The starting design is a 63-residue minibinder directed at a bacterial nucleoside 2-deoxyribosyltransferase. None of the binders described here has been made or assayed, so every structure and every effect on binding is a computed prediction.

Target sequence: MKIYLAGPLFSDSERAWLAGMKRQMEYISPDITVIWPYDLIPRDHPEAHDRRKIFELCRSHLDEVDVLVCVLDGPQVDDGTAWEIGYFYSKYANRLPVIGIRTDFRSAGETEHSVVNAMIECSCSKIVHSSNELLTALAHLSLA

Starting binder sequence: SIRVDLAAFLEDPRTGRPYLFMFLRDADGRAELLARSRDGEETIESDDPADAFRRFAERLARR

The binder lays three strands against a largely helical patch of the target. On strand 1, R3 rests against target H140, V4 against target A139, H140 and L143, A7 against target L135 and T136, and F9 against target Q24 and Y27. Backbone hydrogen bonds link A7 to target T136 and F9 to target N132, and E11 forms a salt bridge with target R23. On strand 2, P18 meets target Y27, L20 meets target Y27, I28 and L135, and M22 meets target A139. R36 on strand 3 lies against target I28 and hydrogen-bonds to its backbone, while R38, in a loop, leans on target Y27.

Each step alters the running best and is compared with it. Substitutions always refer to the binder.

## Step 1: positions 5 and 7

The substitutions D5->E/A7->P both fall on strand 1, where D5 only grazes target T136 and A7 has its close contact and backbone hydrogen bond with that residue. Predicted affinity is lower, and the starting design remains the running best.

E5 finds no lasting partner. P7 touches target N132 and L135, but the hydrogen bond to T136 is gone, as are the F9 bond to target N132 and the contacts of R3 with target H140 and L20 with target L135. Proline lacks an amide hydrogen and distorts strands, making it the likelier cause, although the two substitutions are not separated.

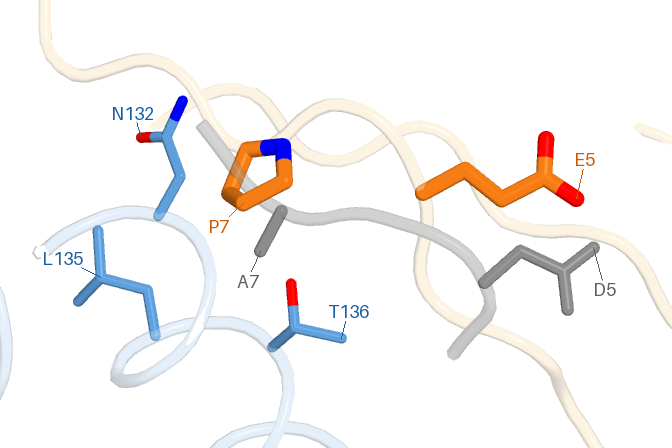
A7->P and D5->E near target N132, L135 and T136, with old side chains in gray, new ones in orange and target residues in blue. These views use one predicted model apiece and draw its polar contacts as dashes; the discussion ignores those that don't recur across predictions.

## Step 2: position 9

F9->Q replaces the strand 1 ring that lies against target Q24 and Y27. The variant scores far below the running best and is dropped.

The prediction cannot place this binder reliably, so no new contacts can be described. Glutamine is polar and flexible, and probably cannot replace the broad nonpolar face that phenylalanine offers to the target tyrosine.

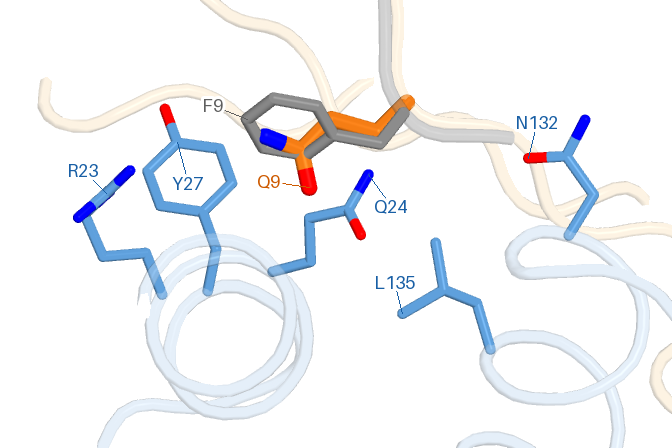
F9->Q with target R23, Q24, Y27, N132 and L135.

## Step 3: position 36

R36->K shortens the basic strand 3 residue that touches target I28 and hydrogen-bonds to its backbone. The substitution is predicted to be tolerated, with no clear gain, and is not kept.

K36 preserves the hydrogen bond but not the close packing, while L20 loses target L135 and M22 loses target A139. Either basic side chain can donate to a backbone carbonyl, which may explain the even result.

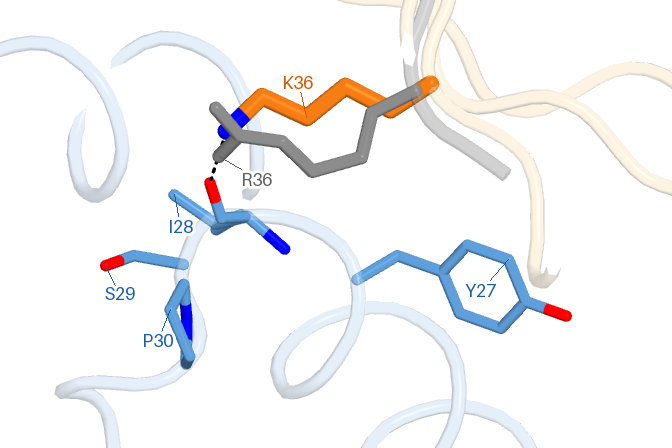
R36->K beside target Y27, I28, S29 and P30.

## Step 4: positions 18 and 38

P18->F/R38->Y puts aromatic rings in place of a strand 2 proline and a loop arginine, both of which rest on target Y27. The pair comes out behind in the prediction and is discarded.

F18 reaches target R23 as well as Y27, Y38 makes only glancing contact with Y27, and binder R36 now leans on that tyrosine too. Extra rings may fit poorly around an already well-covered residue, but neither substitution can be blamed individually.

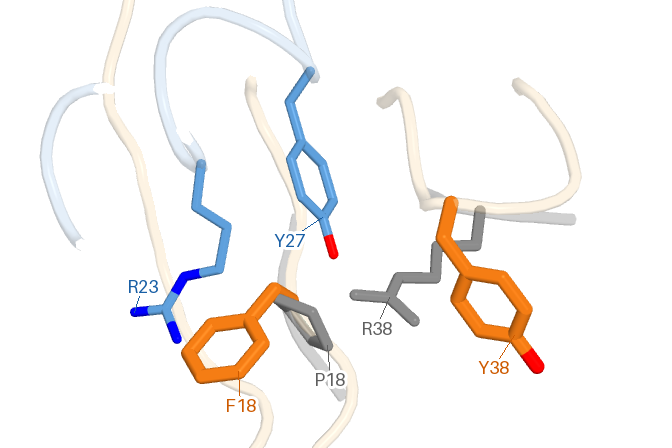
P18->F and R38->Y near target R23 and Y27.

## Step 5: positions 6 and 18

In L6->I/P18->E, the first substitution alters a strand 1 residue that just brushes target T136, and the second replaces the proline against target Y27. Predicted affinity is essentially unchanged, so the running best stands.

I6 stays marginal. E18 forms a salt bridge with target R23 and both touches and hydrogen-bonds to target Y27, while M22 gains contact with target I28. The cost of desolvating and ordering a glutamate may cancel these gains, though a contribution from I6 cannot be excluded.

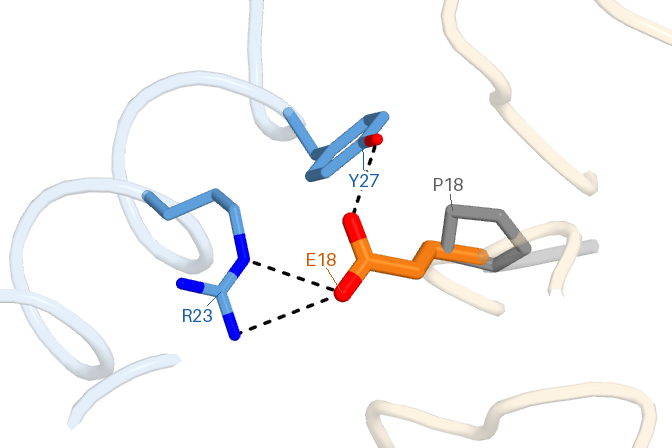
P18->E with target R23 and Y27.

## Step 6: position 6

L6->S places a small polar residue where leucine skims target T136. This is predicted to strengthen binding, and the variant becomes the running best.

S6 is just as peripheral as L6, so the contacts do not explain the gain.

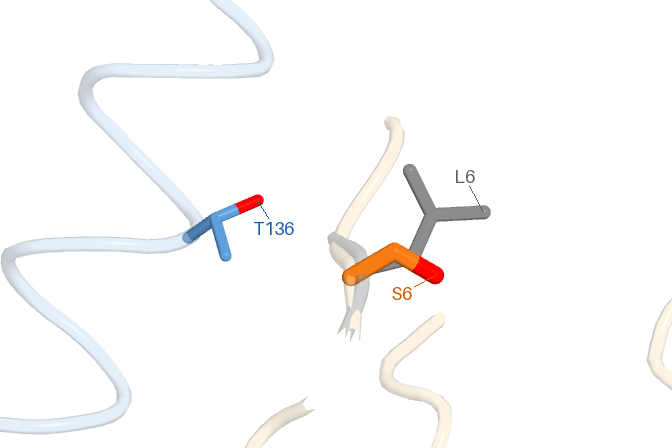
L6->S next to target T136.

## Step 7: position 38

R38->S removes the long loop side chain that, in the running best, lies on target Y27 and hydrogen-bonds to it. The variant scores level with the running best and is not adopted.

S38 keeps only a faint contact with Y27. The arginine's interactions therefore seem dispensable, perhaps because a flexible side chain in a loop gains little by being held in place.

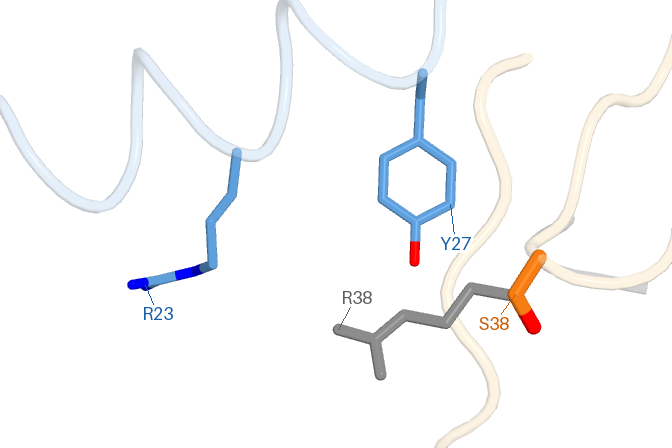
R38->S near target R23 and Y27.

## Step 8: position 11

E11->Y exchanges an acid for an aromatic residue on strand 1, where the glutamate now makes only slight contact with target R23. The substitution is predicted to be neutral, and E11 stays.

Y11 has no persistent contact with the target. A negative charge is apparently not essential at this edge of the interface.

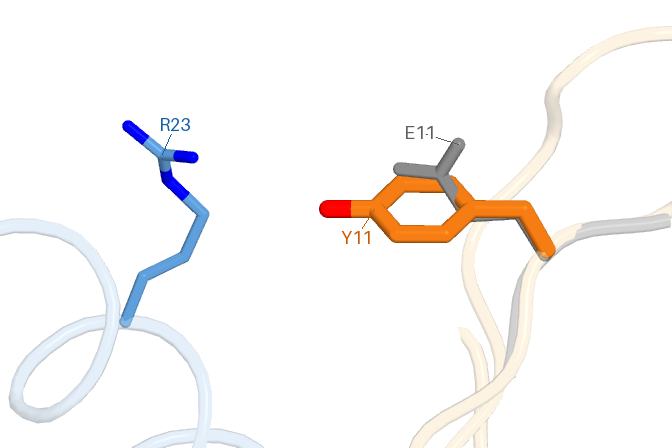
E11->Y near target R23.

## Step 9: positions 24 and 36

L24->R/R36->K changes a strand 2 leucine that grazes target L143, together with the arginine that here hydrogen-bonds to the backbone of target Y27. The combination is predicted to weaken binding and is set aside.

Binder R24 remains at the fringe of L143. K36 bonds to the backbone of target I28 and lies against that residue, which M22 also now touches. These contacts give no evident reason for the loss, and it cannot be assigned to either substitution.

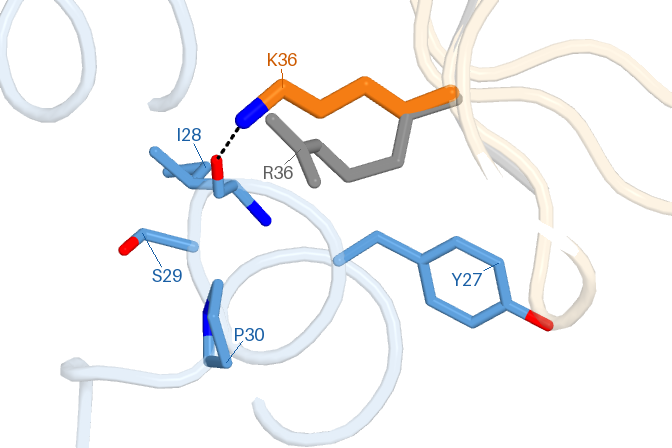
R36->K with target Y27, I28, S29 and P30.

## Step 10: position 7

A7->D introduces a carboxylate where the alanine sits against target L135 and T136, with its backbone bonded to T136. The substitution is predicted to be severely damaging and is rejected.

No dependable binding arrangement emerges. Aspartate would probably bury an unpaired charge against a leucine, in a space suited to a methyl group. Together with step 1, this suggests a need for a small nonpolar residue with an ordinary backbone.

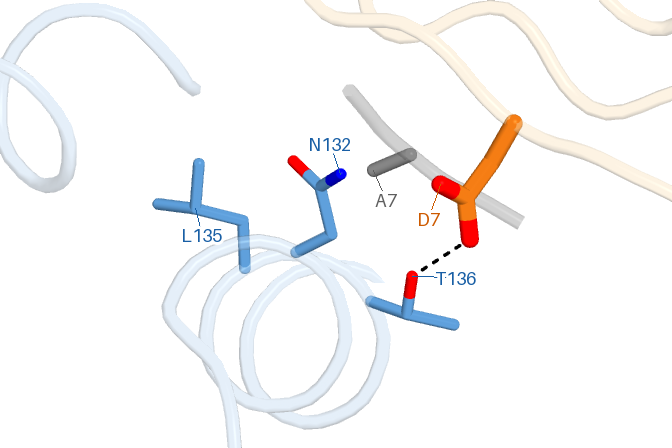
A7->D with target N132, L135 and T136.

## Step 11: positions 11 and 22

E11->R/M22->L reverses the charge near target R23 and replaces a strand 2 methionine that is now only loosely in touch with target I28 and A139. The variant scores below the running best and is not retained.

L22 settles against target A139 and V4 gains target T136, but R11 brings its positive charge close to R23. Repulsion could outweigh the added packing, although this pair alone cannot establish that.

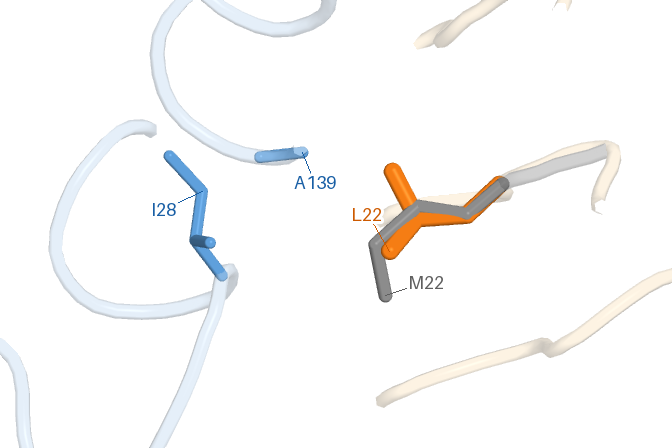
M22->L near target I28 and A139.

## Step 12: position 11

E11->M substitutes an uncharged, flexible side chain for the glutamate at the margin of target R23. Predicted affinity is lower, and the glutamate is kept.

M11 makes no stable target contact. Losing a weak attraction to R23 could matter, but tyrosine also removes the charge and is tolerated, so the difference remains unexplained.

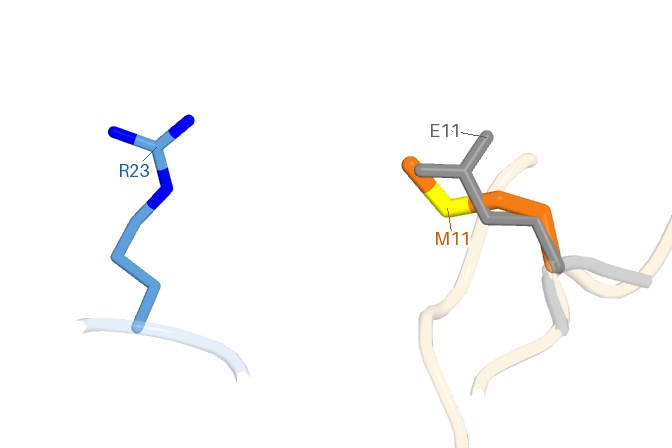
E11->M near target R23.

## Step 13: position 11

E11->R is now made by itself, again replacing the acid that lightly touches target R23. It comes out behind in the prediction, leaving the running best unchanged.

This time R11 holds no steady contact with the target. The substitution is sufficient for a predicted loss, so step 11 need not reflect badly on L22. Unfavorable charge near R23 is plausible, but cannot account for the similar result with methionine.

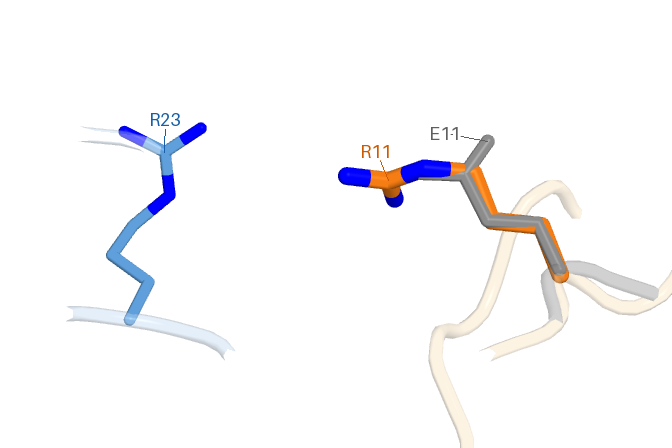
E11->R near target R23.

## Step 14: position 6

S6->F puts a large ring at the strand 1 position that skims target T136. Predicted affinity hardly moves, and serine is retained.

F6 also stays peripheral, and R3 loses its contact with target H140. Since residues as different as serine and phenylalanine fare alike, neither small size nor polarity readily explains the gain in step 6.

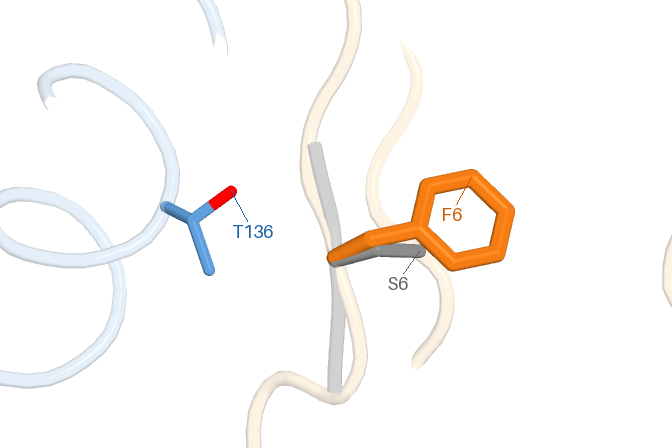
S6->F next to target T136.

## Step 15: position 20

L20->M lengthens the strand 2 side chain that, in the running best, lies against target Y27 and I28. The change is predicted to be tolerated without benefit and is not carried forward.

M20 keeps both partners and reaches target L135, while F9 loses its backbone hydrogen bond to target N132. The gain and loss may offset each other, and either nonpolar residue appears to suit this greasy patch.

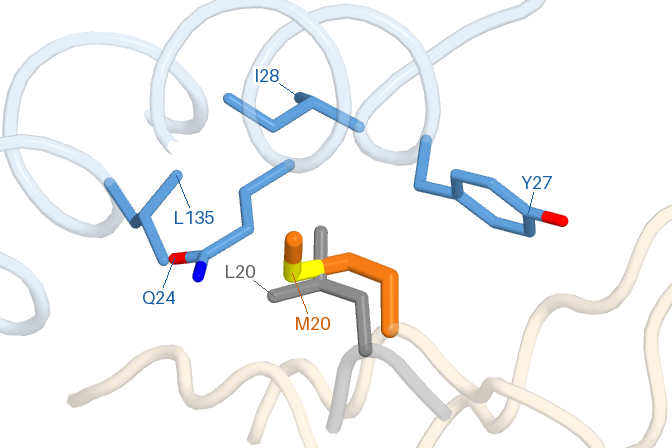
L20->M among target Q24, Y27, I28 and L135.

## Step 16: positions 22 and 24

M22->I/L24->R alters two strand 2 residues with weak contacts, M22 to target I28 and A139 and L24 to target L143. The pair is predicted to be advantageous and becomes the running best.

I22 fits against target A139 and L143, whereas binder R24 still only brushes L143. Isoleucine favors strands and offers a compact nonpolar surface, so it is a plausible source of the gain, though this comparison does not isolate it.

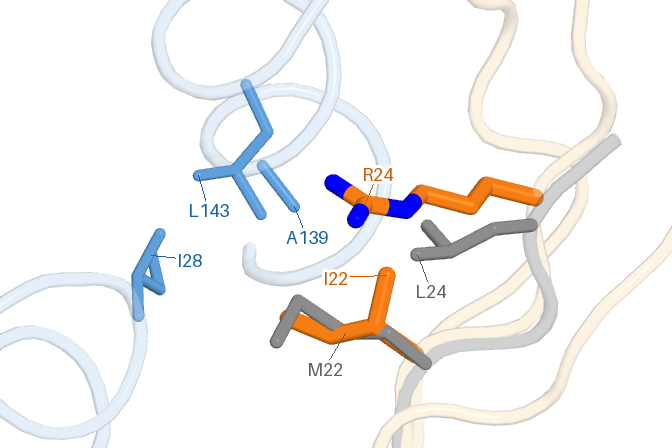
M22->I and L24->R with target I28, A139 and L143.

## Step 17: position 18

P18->R places a long basic side chain where proline rests on target Y27. Predicted affinity is much lower, and proline stays.

R18 still contacts Y27, but its charge lies close to target R23. Repulsion is the likely explanation, and it agrees with step 5, where a glutamate here pairs with R23 in a variant with no predicted loss.

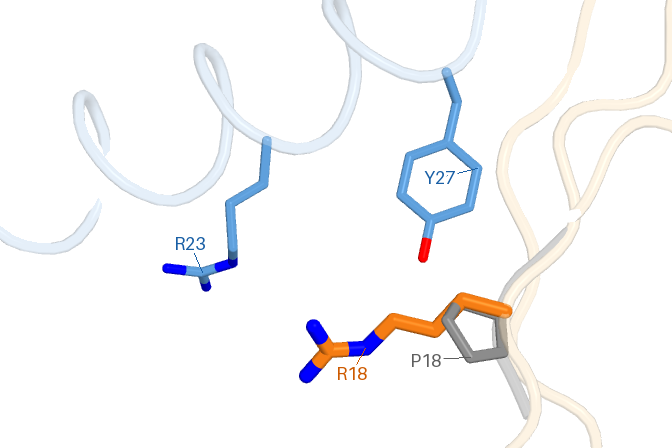
R18 from P18->R, with target R23 and Y27.

## Step 18: positions 18 and 36

P18->W/R36->D replaces the proline on target Y27 and the arginine that now hydrogen-bonds to the backbones of target Y27 and I28. The variant falls far behind in the prediction and is abandoned.

Its position on the target is too uncertain for contacts to be read. Aspartate cannot donate hydrogen bonds to backbone carbonyls, and tryptophan may crowd Y27. Either or both could be responsible.

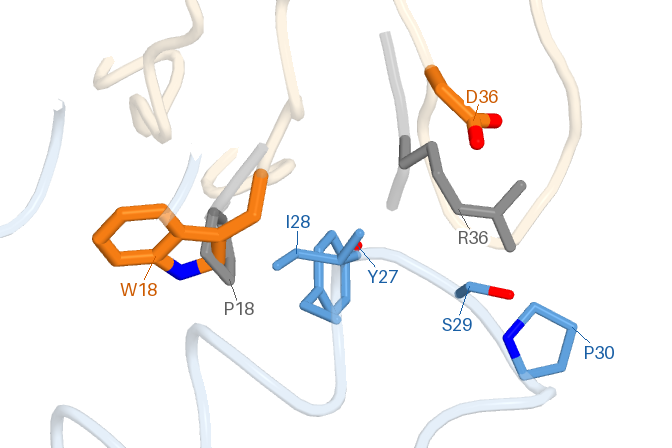
R36->D and P18->W with target Y27, I28, S29 and P30.

## Step 19: position 36

R36->K is made on the binder carrying S6, I22 and R24, in which the arginine bonds to the backbones of target Y27 and I28. The variant scores above the running best and replaces it.

K36 hydrogen-bonds to the backbone of I28 and lies against that residue. The same substitution is neutral in step 3, so its predicted value seems to depend on context. This variant also differs from the unfavorable one of step 9 only by M22->I, which supports a benefit from isoleucine when R24 and K36 are present.

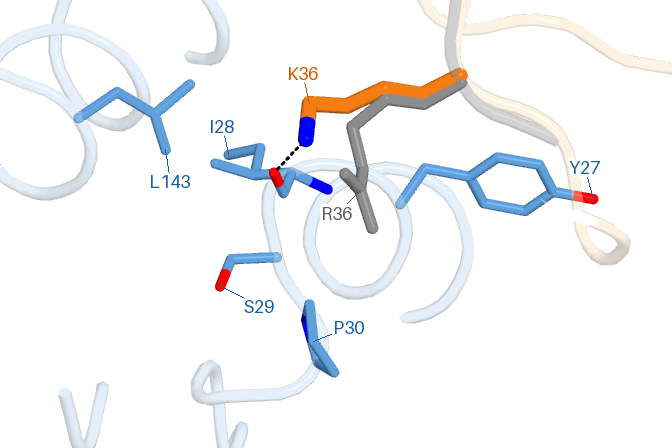
R36->K with target Y27, I28, S29, P30 and L143.

## The resulting design

The best design overall carries L6->S/M22->I/L24->R/R36->K. Its predicted affinity is far higher than that of the starting design, and its interface is modelled with confidence.

Final binder sequence: SIRVDSAAFLEDPRTGRPYLFIFRRDADGRAELLAKSRDGEETIESDDPADAFRRFAERLARR

Most of the original contacts persist. In addition, I2 touches target A144 and V4 makes a backbone hydrogen bond to target H140. I22 rests on target A139, and E11 no longer forms its salt bridge.

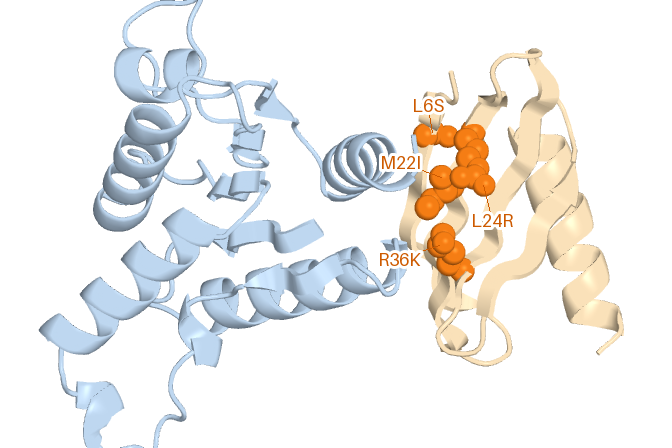
The whole final complex, with the target in pale blue, the binder in pale orange and the side chains that differ from the start as orange spheres.

## What the target wants

The predictions favor a binder whose first strand runs along target N132 to H140, secured by backbone hydrogen bonds from positions 4, 7 and 9. They favor a small nonpolar residue at 7 against target L135 and T136, and phenylalanine at 9 against target Q24 and Y27. On the second strand, leucine or methionine at 20 covers target Y27, I28 and L135, and isoleucine at 22 suits target A139. Position 18 is served by proline, and possibly glutamate. Position 36 appears to need a hydrogen-bond donor for the backbone of target I28, with lysine preferred only in the final context.

Positions 6, 24 and 38 look peripheral, although serine is predicted to improve on leucine at 6 for reasons that remain unclear. At 11, glutamate and tyrosine are favored over methionine and arginine.

The predictions argue most clearly against aspartate at 7, glutamine in place of the ring at 9, and a positive charge at 18 beside target R23. Proline at 7, large rings at 18 and an acid at 36 are also suspect, though each appears only alongside another substitution.